Minibinder substitutions against alpha-ribazole phosphatase

The target was alpha-ribazole phosphatase from an unclassified Methanothrix, possibly one domain of the protein. Its binding site was mostly helical, with aliphatic and aromatic side chains lying among charged ones and a few loop residues alongside.

Target sequence: MAMRDIRDVMRERGISEEEIVSAAMQLYFPHPGVETREKAEEVFRREMDLALSDPNLALLIYAGVLLEAEGETCNLPNLSSSEYENDLTCLIADEVLGLAIAKYVGGYKGLFDYVRYDKAKPGILSRLGPFMDDVVAGLIGGVSANMYTRATDHAQRR

Starting minibinder, 89 residues: RRSIRKLILLLREFIEAALSDDDDFGEFARQLMNLLRRLRALQARRERRRDSDDDDDDDEEIDEEFDEIDDEFDDVLEEYYFYYIFYSQ

In silico complex, binder last:
């Protein structure tokens, strides 16, 4: 049986790598090593591919996929369909998952961009459900932090 | 708009980050700790309010104060963003 790739899982849920990269680039800051959008996309994609190859990250993302799928069919434990559709003010599990992803991928620096992207919701983030918008924002936050760290290391060489 | 509980969670994460770093983030942590104290007081006021029969004016005051704390959180993060992302470590 072939091993599932988390990229394919996300694509099956309507979330393409292209859309993740596009959302990330809407709020990125030009910086030595990522002075142009083309270079930033290149570095971001490389860091994202590295992160997504980690089975621990893949499983954290998959937890969000499963939670959202169950929410869409009103099968979440301890949360009624009325609460899910009309009042999620008591739900913080999505934020916990997003924070965990950002921190796992990019350390404390990832938390800053997680908050920025989760608040602004550029591109696909404005169209995602309550679990996946936090999951993808967490991924973008962590990978963005790694992109800036990588760019800074290269710019300071020599 | 964030909920009170989500903002408490975020504040705790950033405070822990600021206090565990070897860099001089003491003022950042202090500002966040002040926000957390105010937010916990607001949460307690809301919980006591739920035991009361009616008070729509108090709900408005709580919402307004929460919005102020939420905005201040964003301002504090913006103040330290470039320092923490690009220059720490």
């Amino acid at each position: 049986m072939a091993m599932r790739d988390i990229r394919d899982v996300m694509r099956e849920r309507g979330i393409s790598e292209e859309e993740i990269v596009s959302a990330a680039m809407q709020l990125y800051f030009p910086h030595p090593g990522v002075e142009t959008r083309e270079k930033a996309e290149e570095v971001f994609r490389r860091e994202m591919d590295l992160a997504l190859s980690d089975p621990n990250l893949a499983l954290l993302i998959y937890a969000g996929v499963l939670l959202e799928a169950e929410g869409e069919t009103c099968n979440l434990p301890n949360l009624s369909s009325s609460e899910y559709e009309n009042d999620l003010t008591c739900l913080i599990a999505d934020e916990v998952l997003g924070l965990a992803i950002a921190k796992y991928v990019g350390g404390y620096k990832g938390l800053f961009d997680y908050v920025r992207y989760d608040k602004a919701k550029p591109g696909i983030l404005s169209r995602l459900g309550p679990f996946m918008d936090d999951v993808v924002a967490g991924l973008i936050g962590g990978v963005s932090a790694n992109m800036y760290t990588r760019a800074t290391d290269h710019a300071q060489r020599r | 708009r964030r909920s009170i509980r989500k903002l408490i969670l975020l504040l705790r994460e950033f405070i822990e980050a600021a206090l565990s770093d070897d860099d001089d983030f003491g003022e950042f942590a202090r500002q966040l700790m002040n926000l957390l104290r105010r937010l916990r007081a607001l949460q307690a006021r809301r919980e006591r309010r739920r035991d009361s029969d009616d008070d729509d004016d108090d709900d408005e005051e709580i919402d307004e104060e929460f919005d102020e704390i939420d905005d201040e959180f964003d301002d504090v993060l913006e103040e330290y963003y470039f320092y923490y992302i690009f220059y720490s470590q």

The binder's first helix lay along target residues from Ile92 to Val115. Its third helix reached target Phe29, His31, Tyr148 and the stretch from Tyr108 to Lys119, while its second touched target Phe112. No binding was measured for this account, and every structure and outcome is a computed prediction. All substitutions were in the binder, and each mutant was made from and compared with the best design so far.

1. R5A/F14L/F82W ranked far worse than the starting design. In helix 1, binder Phe14 had packed against target Leu111, Phe112 and Val115, whereas the smaller leucine reached only Phe112. In helix 3, Trp82 lost the contact with target Phe29, and binder position 5 stayed marginal. Poorer coverage of the hydrophobic patch was a plausible cause, although the substitutions were not tested separately.

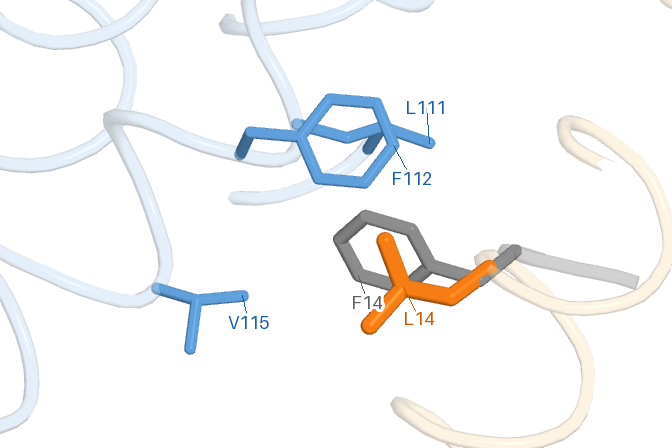
F14L is shown by target Leu111, Phe112 and Val115, with the old side chain gray, the new one orange and target residues blue. Each close-up shows one of several predicted models, with close polar atoms joined by dashes; the description keeps to bonds found in a majority of the models.

2. With D74S/Y81F/F86A, all in helix 3, the modelled interaction got weaker. Ser74 made a hydrogen bond to target Lys119 in place of a salt bridge, though binder Asp70 and Asp71 now paired with that lysine. Phe81, lacking the hydroxyl, lost the hydrogen bond to target Asp113, and Ala86 fell short of target His31 and Tyr148. Any of these losses could have contributed.

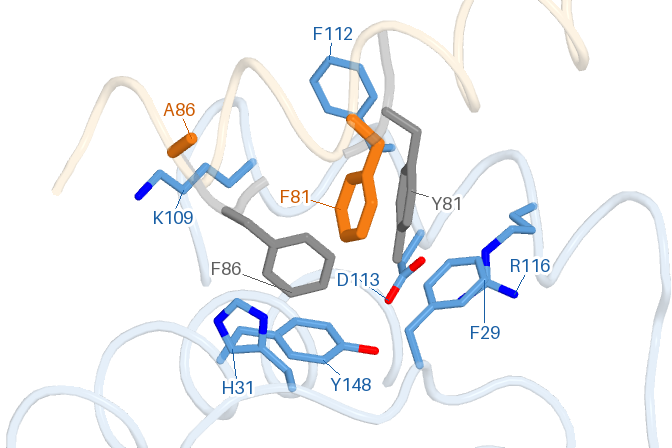
Y81F and F86A are shown with target Phe29, His31, Phe112, Asp113 and Tyr148.

3. R5V/K6L/F14N was predicted to be very harmful. The mutant could not be placed reliably on the target, so its contacts were unknown. Binder Lys6 had formed a salt bridge with target Asp94, which leucine cannot do, and a small polar asparagine was probably a poor match for the hydrophobic surface under binder Phe14.

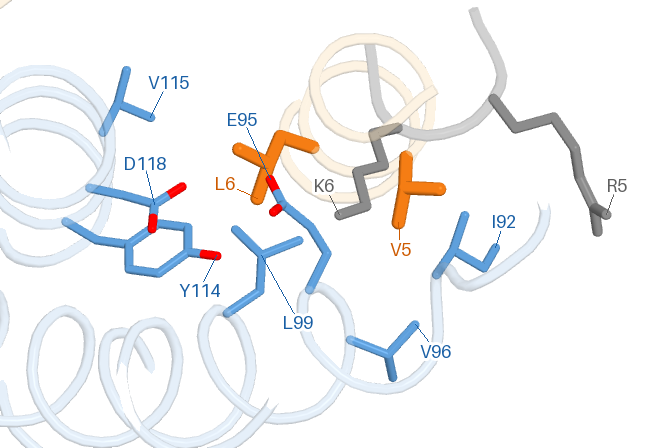
K6L and R5V are laid onto the earlier design's pose, near target Ile92, Glu95 and Asp118.

4. F28Q/Y81D made the modelled interaction much weaker. Gln28, in helix 2, gave up the packing against target Phe112. Asp81 gained a salt bridge to target Arg116, but lost target Phe29 and put a negative charge beside target Asp113, the tyrosine's hydrogen-bond partner. Repulsion and the loss of aromatic packing probably outweighed the new pairing.

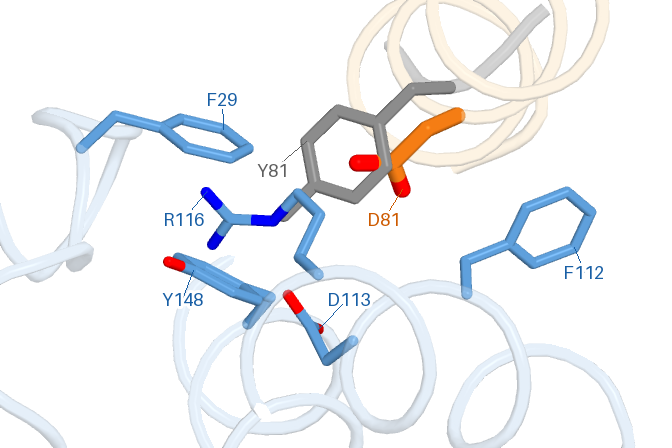
Y81D is shown among target Phe29, Phe112, Asp113 and Arg116.

5. The E13T/F73Y/D74Y mutant ranked worse. Glu13, in helix 1, had rested on target Leu99 and paired with target Lys103, while threonine touched target Leu111 instead. Tyr74 packed against target Val115 and Lys119 without the aspartate's salt bridge, and binder position 73 still only grazed Val115. The new packing apparently did not repay the lost charge pairs.

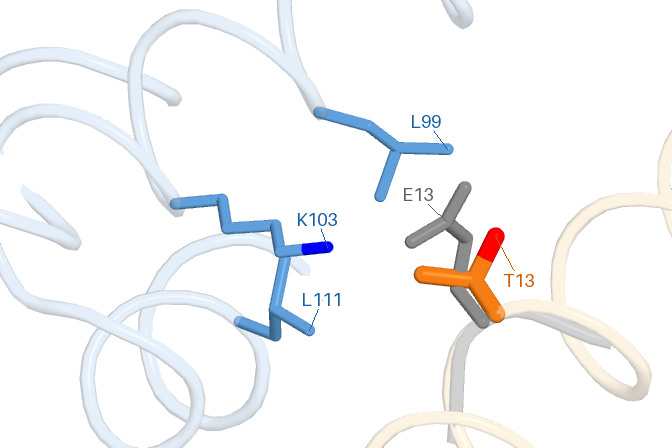
E13T is shown with target Leu99, Lys103 and Leu111.

6. K6Y/L10I/S20W, all in helix 1, was predicted to be harmful. Tyr6 lay against target Glu95, without the lysine's contact with target Ile92 or salt bridge to Asp94. Ile10 kept target Leu99 and exchanged Glu95 for Val115, while Trp20 found no lasting partner. Removing a positive charge from this acidic region was one likely cost.

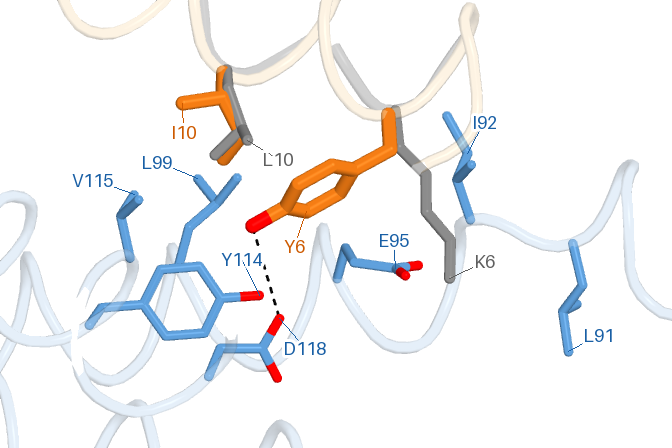
K6Y and L10I are shown near target Ile92, Glu95, Leu99 and Val115.

7. The modelled interaction got much weaker with K6H/F14H. His6 packed against target Ile92 and Glu95 but made no salt bridge, as expected of a mostly neutral side chain. His14 retained target Leu111 while losing Phe112 and Val115, which suggested that a smaller, more polar ring could not stand in for phenylalanine.

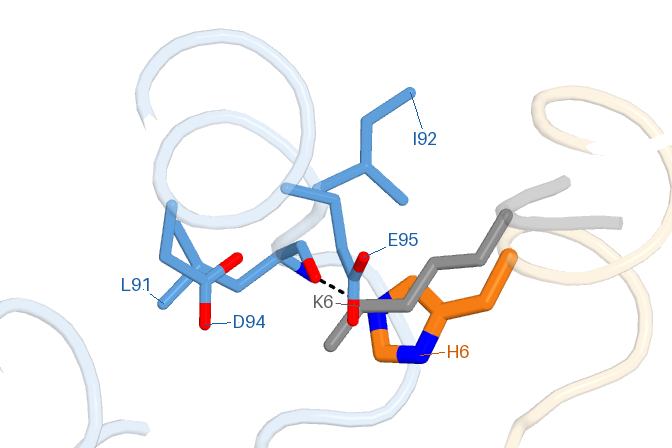
K6H is shown beside target Leu91, Ile92, Asp94 and Glu95.

8. S3L/E13V ranked worse. Ser3, in the binder's opening loop, had brushed target Thr89, and leucine made no stable contact. Val13 behaved like the earlier threonine, touching target Leu111 in place of Leu99 and Lys103. Both mutants pointed to a need for glutamate's reach and charge, though neither changed that position alone.

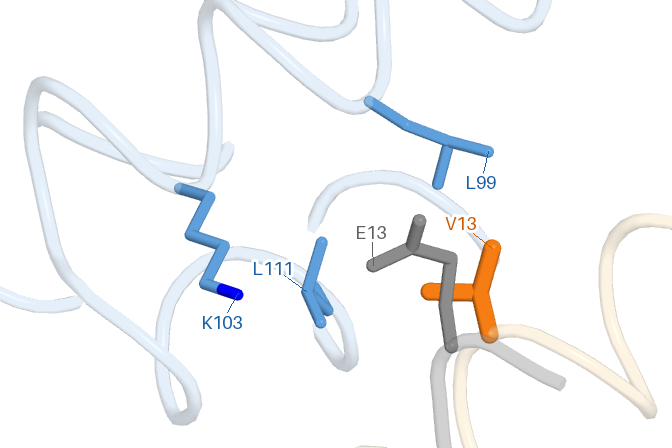
E13V is shown with target Leu99, Lys103 and Leu111.

9. K6I/L9M weakened the modelled interaction. Ile6 packed against target Ile92 and Glu95 but could not form a salt bridge. Met9, a turn further along helix 1, kept target Glu95 and Leu99 but lost Val96, and binder Leu10 slipped off Glu95. The missing charge and a looser fit may both have mattered.

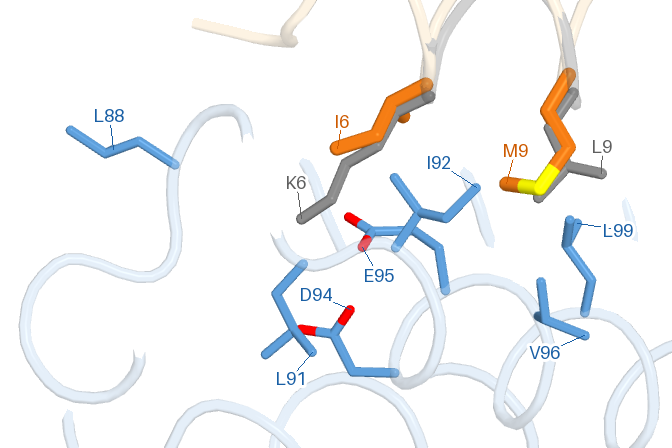
L9M and K6I are shown with target Ile92, Asp94, Glu95, Val96 and Leu99.

10. L10K/S88W was predicted to be harmless, ranking about the same, and was not carried forward. Lys10 preserved the packing against target Glu95 and Leu99, presumably through its long hydrocarbon stem, and added a salt bridge to Glu95. Trp88, in the binder's tail, kept the backbone hydrogen bond to target Lys109 and packed against it and Tyr108. The contacts did not explain why these additions brought no gain.

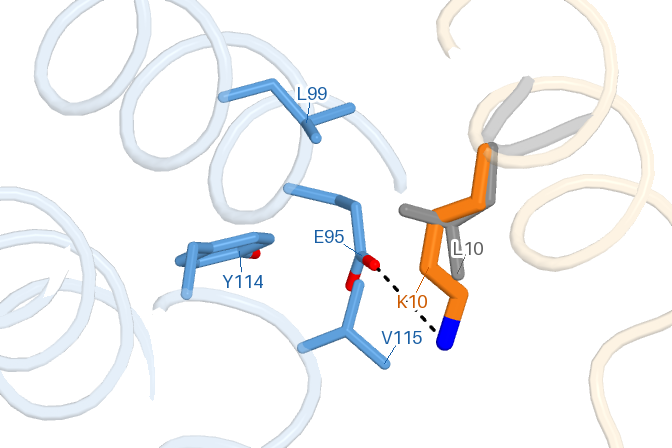
L10K is shown near target Glu95, Leu99, Tyr114 and Val115.

11. The F14Y/F73W/L77I mutant ranked far worse. Tyr14 still covered target Leu111, Phe112 and Val115, and added hydrogen bonds to the backbone of Leu111 and Phe112. In helix 3, Trp73 settled onto target Val115 as Ile77 drew away. The contacts alone did not account for so large a drop, though burying a hydroxyl in a snug hydrophobic site may have been costly.

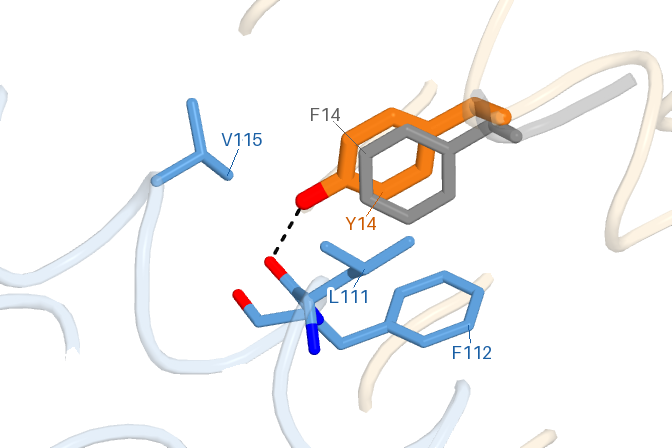
F14Y is shown against target Leu111, Phe112 and Val115.

12. R2K/F14R was predicted to be very harmful. No dependable binding arrangement emerged, so new contacts could not be read. The substitution at binder position 2, originally near target Lys119, preserved the positive charge. The likelier cause was Arg14, which brought a charge to a position that had faced hydrophobic side chains.

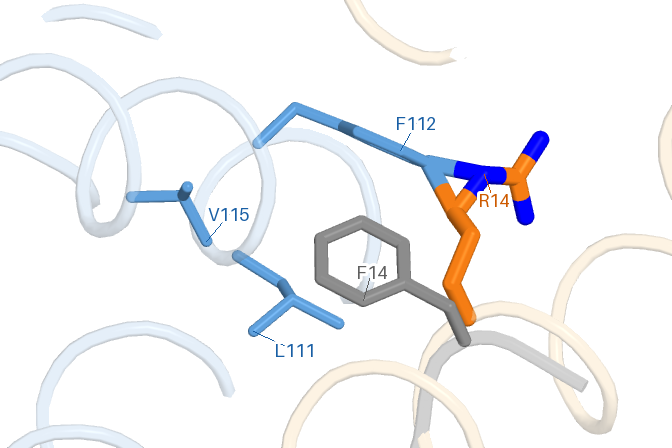
F14R is shown with target Leu111, Phe112 and Val115.

13. With R5M/D74E/Y80L, the modelled interaction got weaker. Glu74 kept the salt bridge to target Lys119, while Met5 and Leu80 turned glancing contacts into packing against target Ile92 and Phe112, respectively. However, binder Lys6 lost Ile92, binder Phe28 lost Phe112, and binder Leu10 lost target Glu95. The new side chains may have displaced existing contacts more than they added to them.

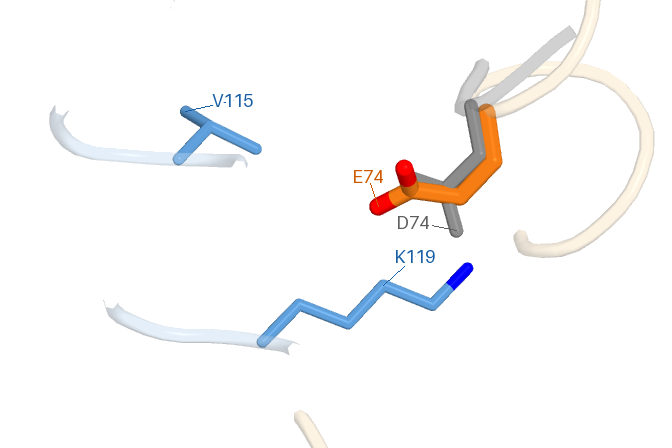
D74E is shown beside target Val115 and Lys119.

14. A17V/S88N left the ranking essentially unchanged, so the starting design remained the best so far. Val17, in helix 1, rested on target Tyr108 as alanine had. Asn88 lost the backbone hydrogen bond to target Lys109, while binder Gln89 picked up target Thr152. Either both positions were tolerant or small effects cancelled.

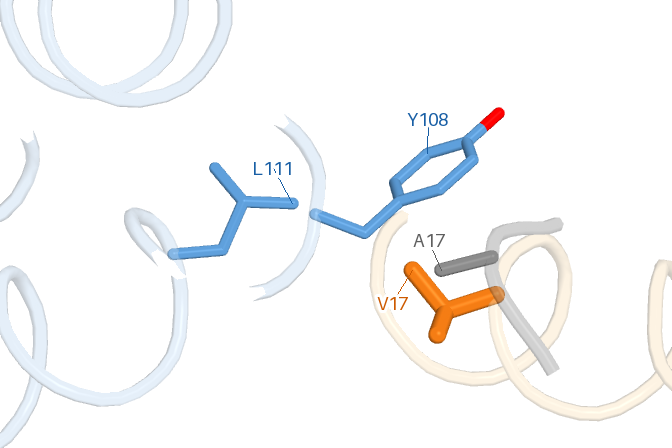
A17V is shown next to target Tyr108 and Leu111.

15. S3N/I85M ranked better and became the best design so far. Asn3 packed against target Thr89 and hydrogen-bonded to its backbone, where serine had hardly made contact. Met85, in helix 3, kept target Lys109 and Tyr148, reached Ala145 and added a backbone hydrogen bond to Lys109. Binder Lys6 left target Ile92 but gained salt bridges to Glu95 and Asp118, and binder Asp70 paired with target Lys119. Longer reach near both ends of the chain may have improved the seating.

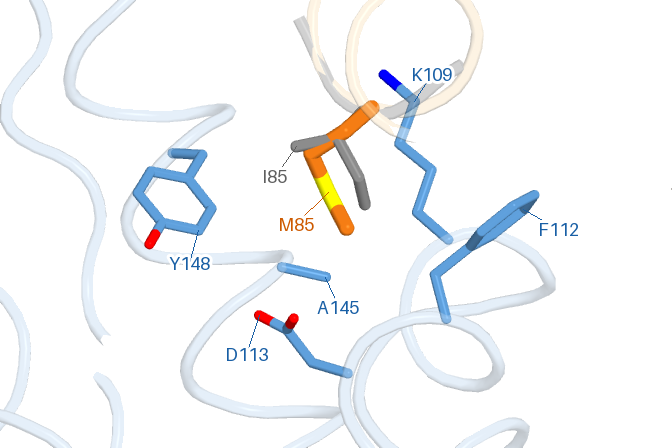
I85M is shown among target Lys109, Phe112, Ala145 and Tyr148.

16. Added to the S3N/I85M design, F14M/Y80F/F86L made the modelled interaction much weaker. Leu86 lost the aromatic ring's contacts with target His31 and Tyr148, while Phe80 gained packing against target Phe112. Met14 still touched target Leu111, Phe112 and Val115, but a flexible chain may have filled that site less well than a flat ring. Its effect could not be separated from the others.

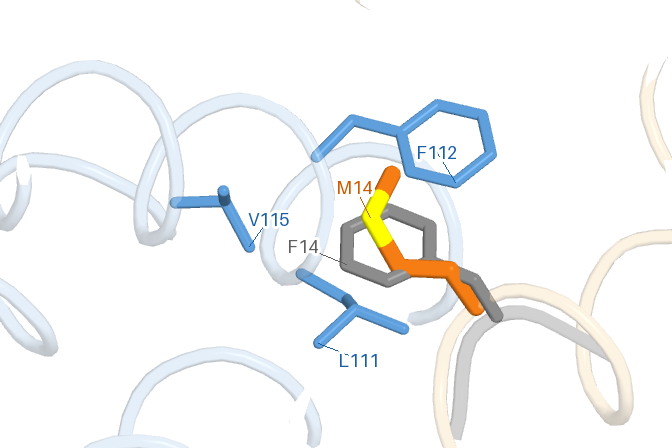
F14M is shown against target Leu111, Phe112 and Val115.

17. A17I/D24Y/F82D, also added to the S3N/I85M design, was predicted to be helpful and was kept. Ile17 offered a larger hydrophobic surface to target Tyr108, which also gained a hydrogen bond from binder Ser88. Binder loop position 24 had no stable contact before or after. Asp82 lost target Phe29, and binder Asp74 and Tyr81 stopped packing against target Lys119 and Arg116, respectively. A better fit around Tyr108 was a possible reason, but the contacts did not settle it.

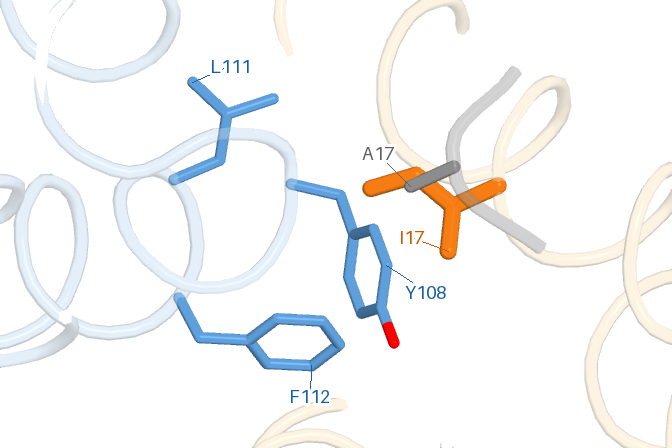
A17I is shown with target Tyr108, Leu111 and Phe112.

The best design overall carried S3N/A17I/D24Y/F82D/I85M. It ranked better than the start, and its interface was predicted with confidence.

Final sequence: RRNIRKLILLLREFIEIALSDDDYFGEFARQLMNLLRRLRALQARRERRRDSDDDDDDDEEIDEEFDEIDDEFDDVLEEYYDYYMFYSQ

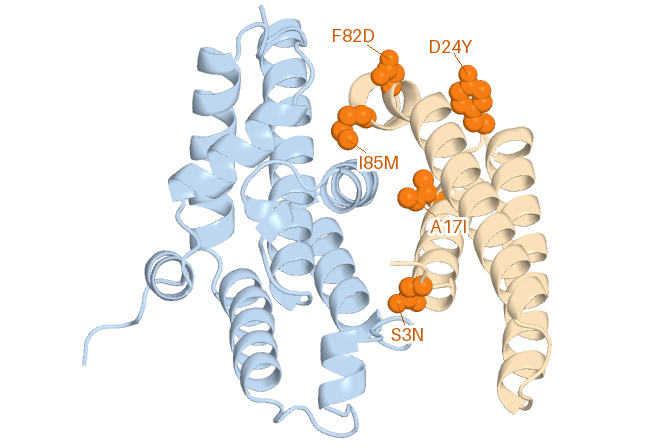
The whole final complex is shown with the target pale blue, the binder pale orange and the side chains that differ from the start as orange spheres.

For this target, the predictions favored a hydrophobic core with binder Phe14 on target Leu111, Phe112 and Val115. Every mutant that replaced this phenylalanine ranked far worse, although each carried other substitutions too. Binder Leu9, Leu10 and Leu77 covered target Val96, Leu99 and Val115 between them, and binder Phe28, Tyr81 and Tyr84 gathered around target Phe112. Tyrosine suited position 81 because it could also hydrogen-bond to target Asp113, it seemed, and binder Phe86 reached target His31 and Tyr148 where alanine and leucine did not.

Around that core, the predictions favored complementary charges: binder Lys6 near target Glu95 and Asp118, binder Glu13 at target Lys103, and binder Asp70 and Asp74 at target Lys119. The gains came with Asn3 on the backbone of target Thr89 and Leu91, Met85 reaching target Ala145, and Ile17 on target Tyr108, though none was tested alone. The predictions argued against replacing binder Phe14, removing the charge at binder positions 6 or 13, stripping the aromatic rings from positions 28, 81 or 86, and placing an acidic side chain beside target Asp113.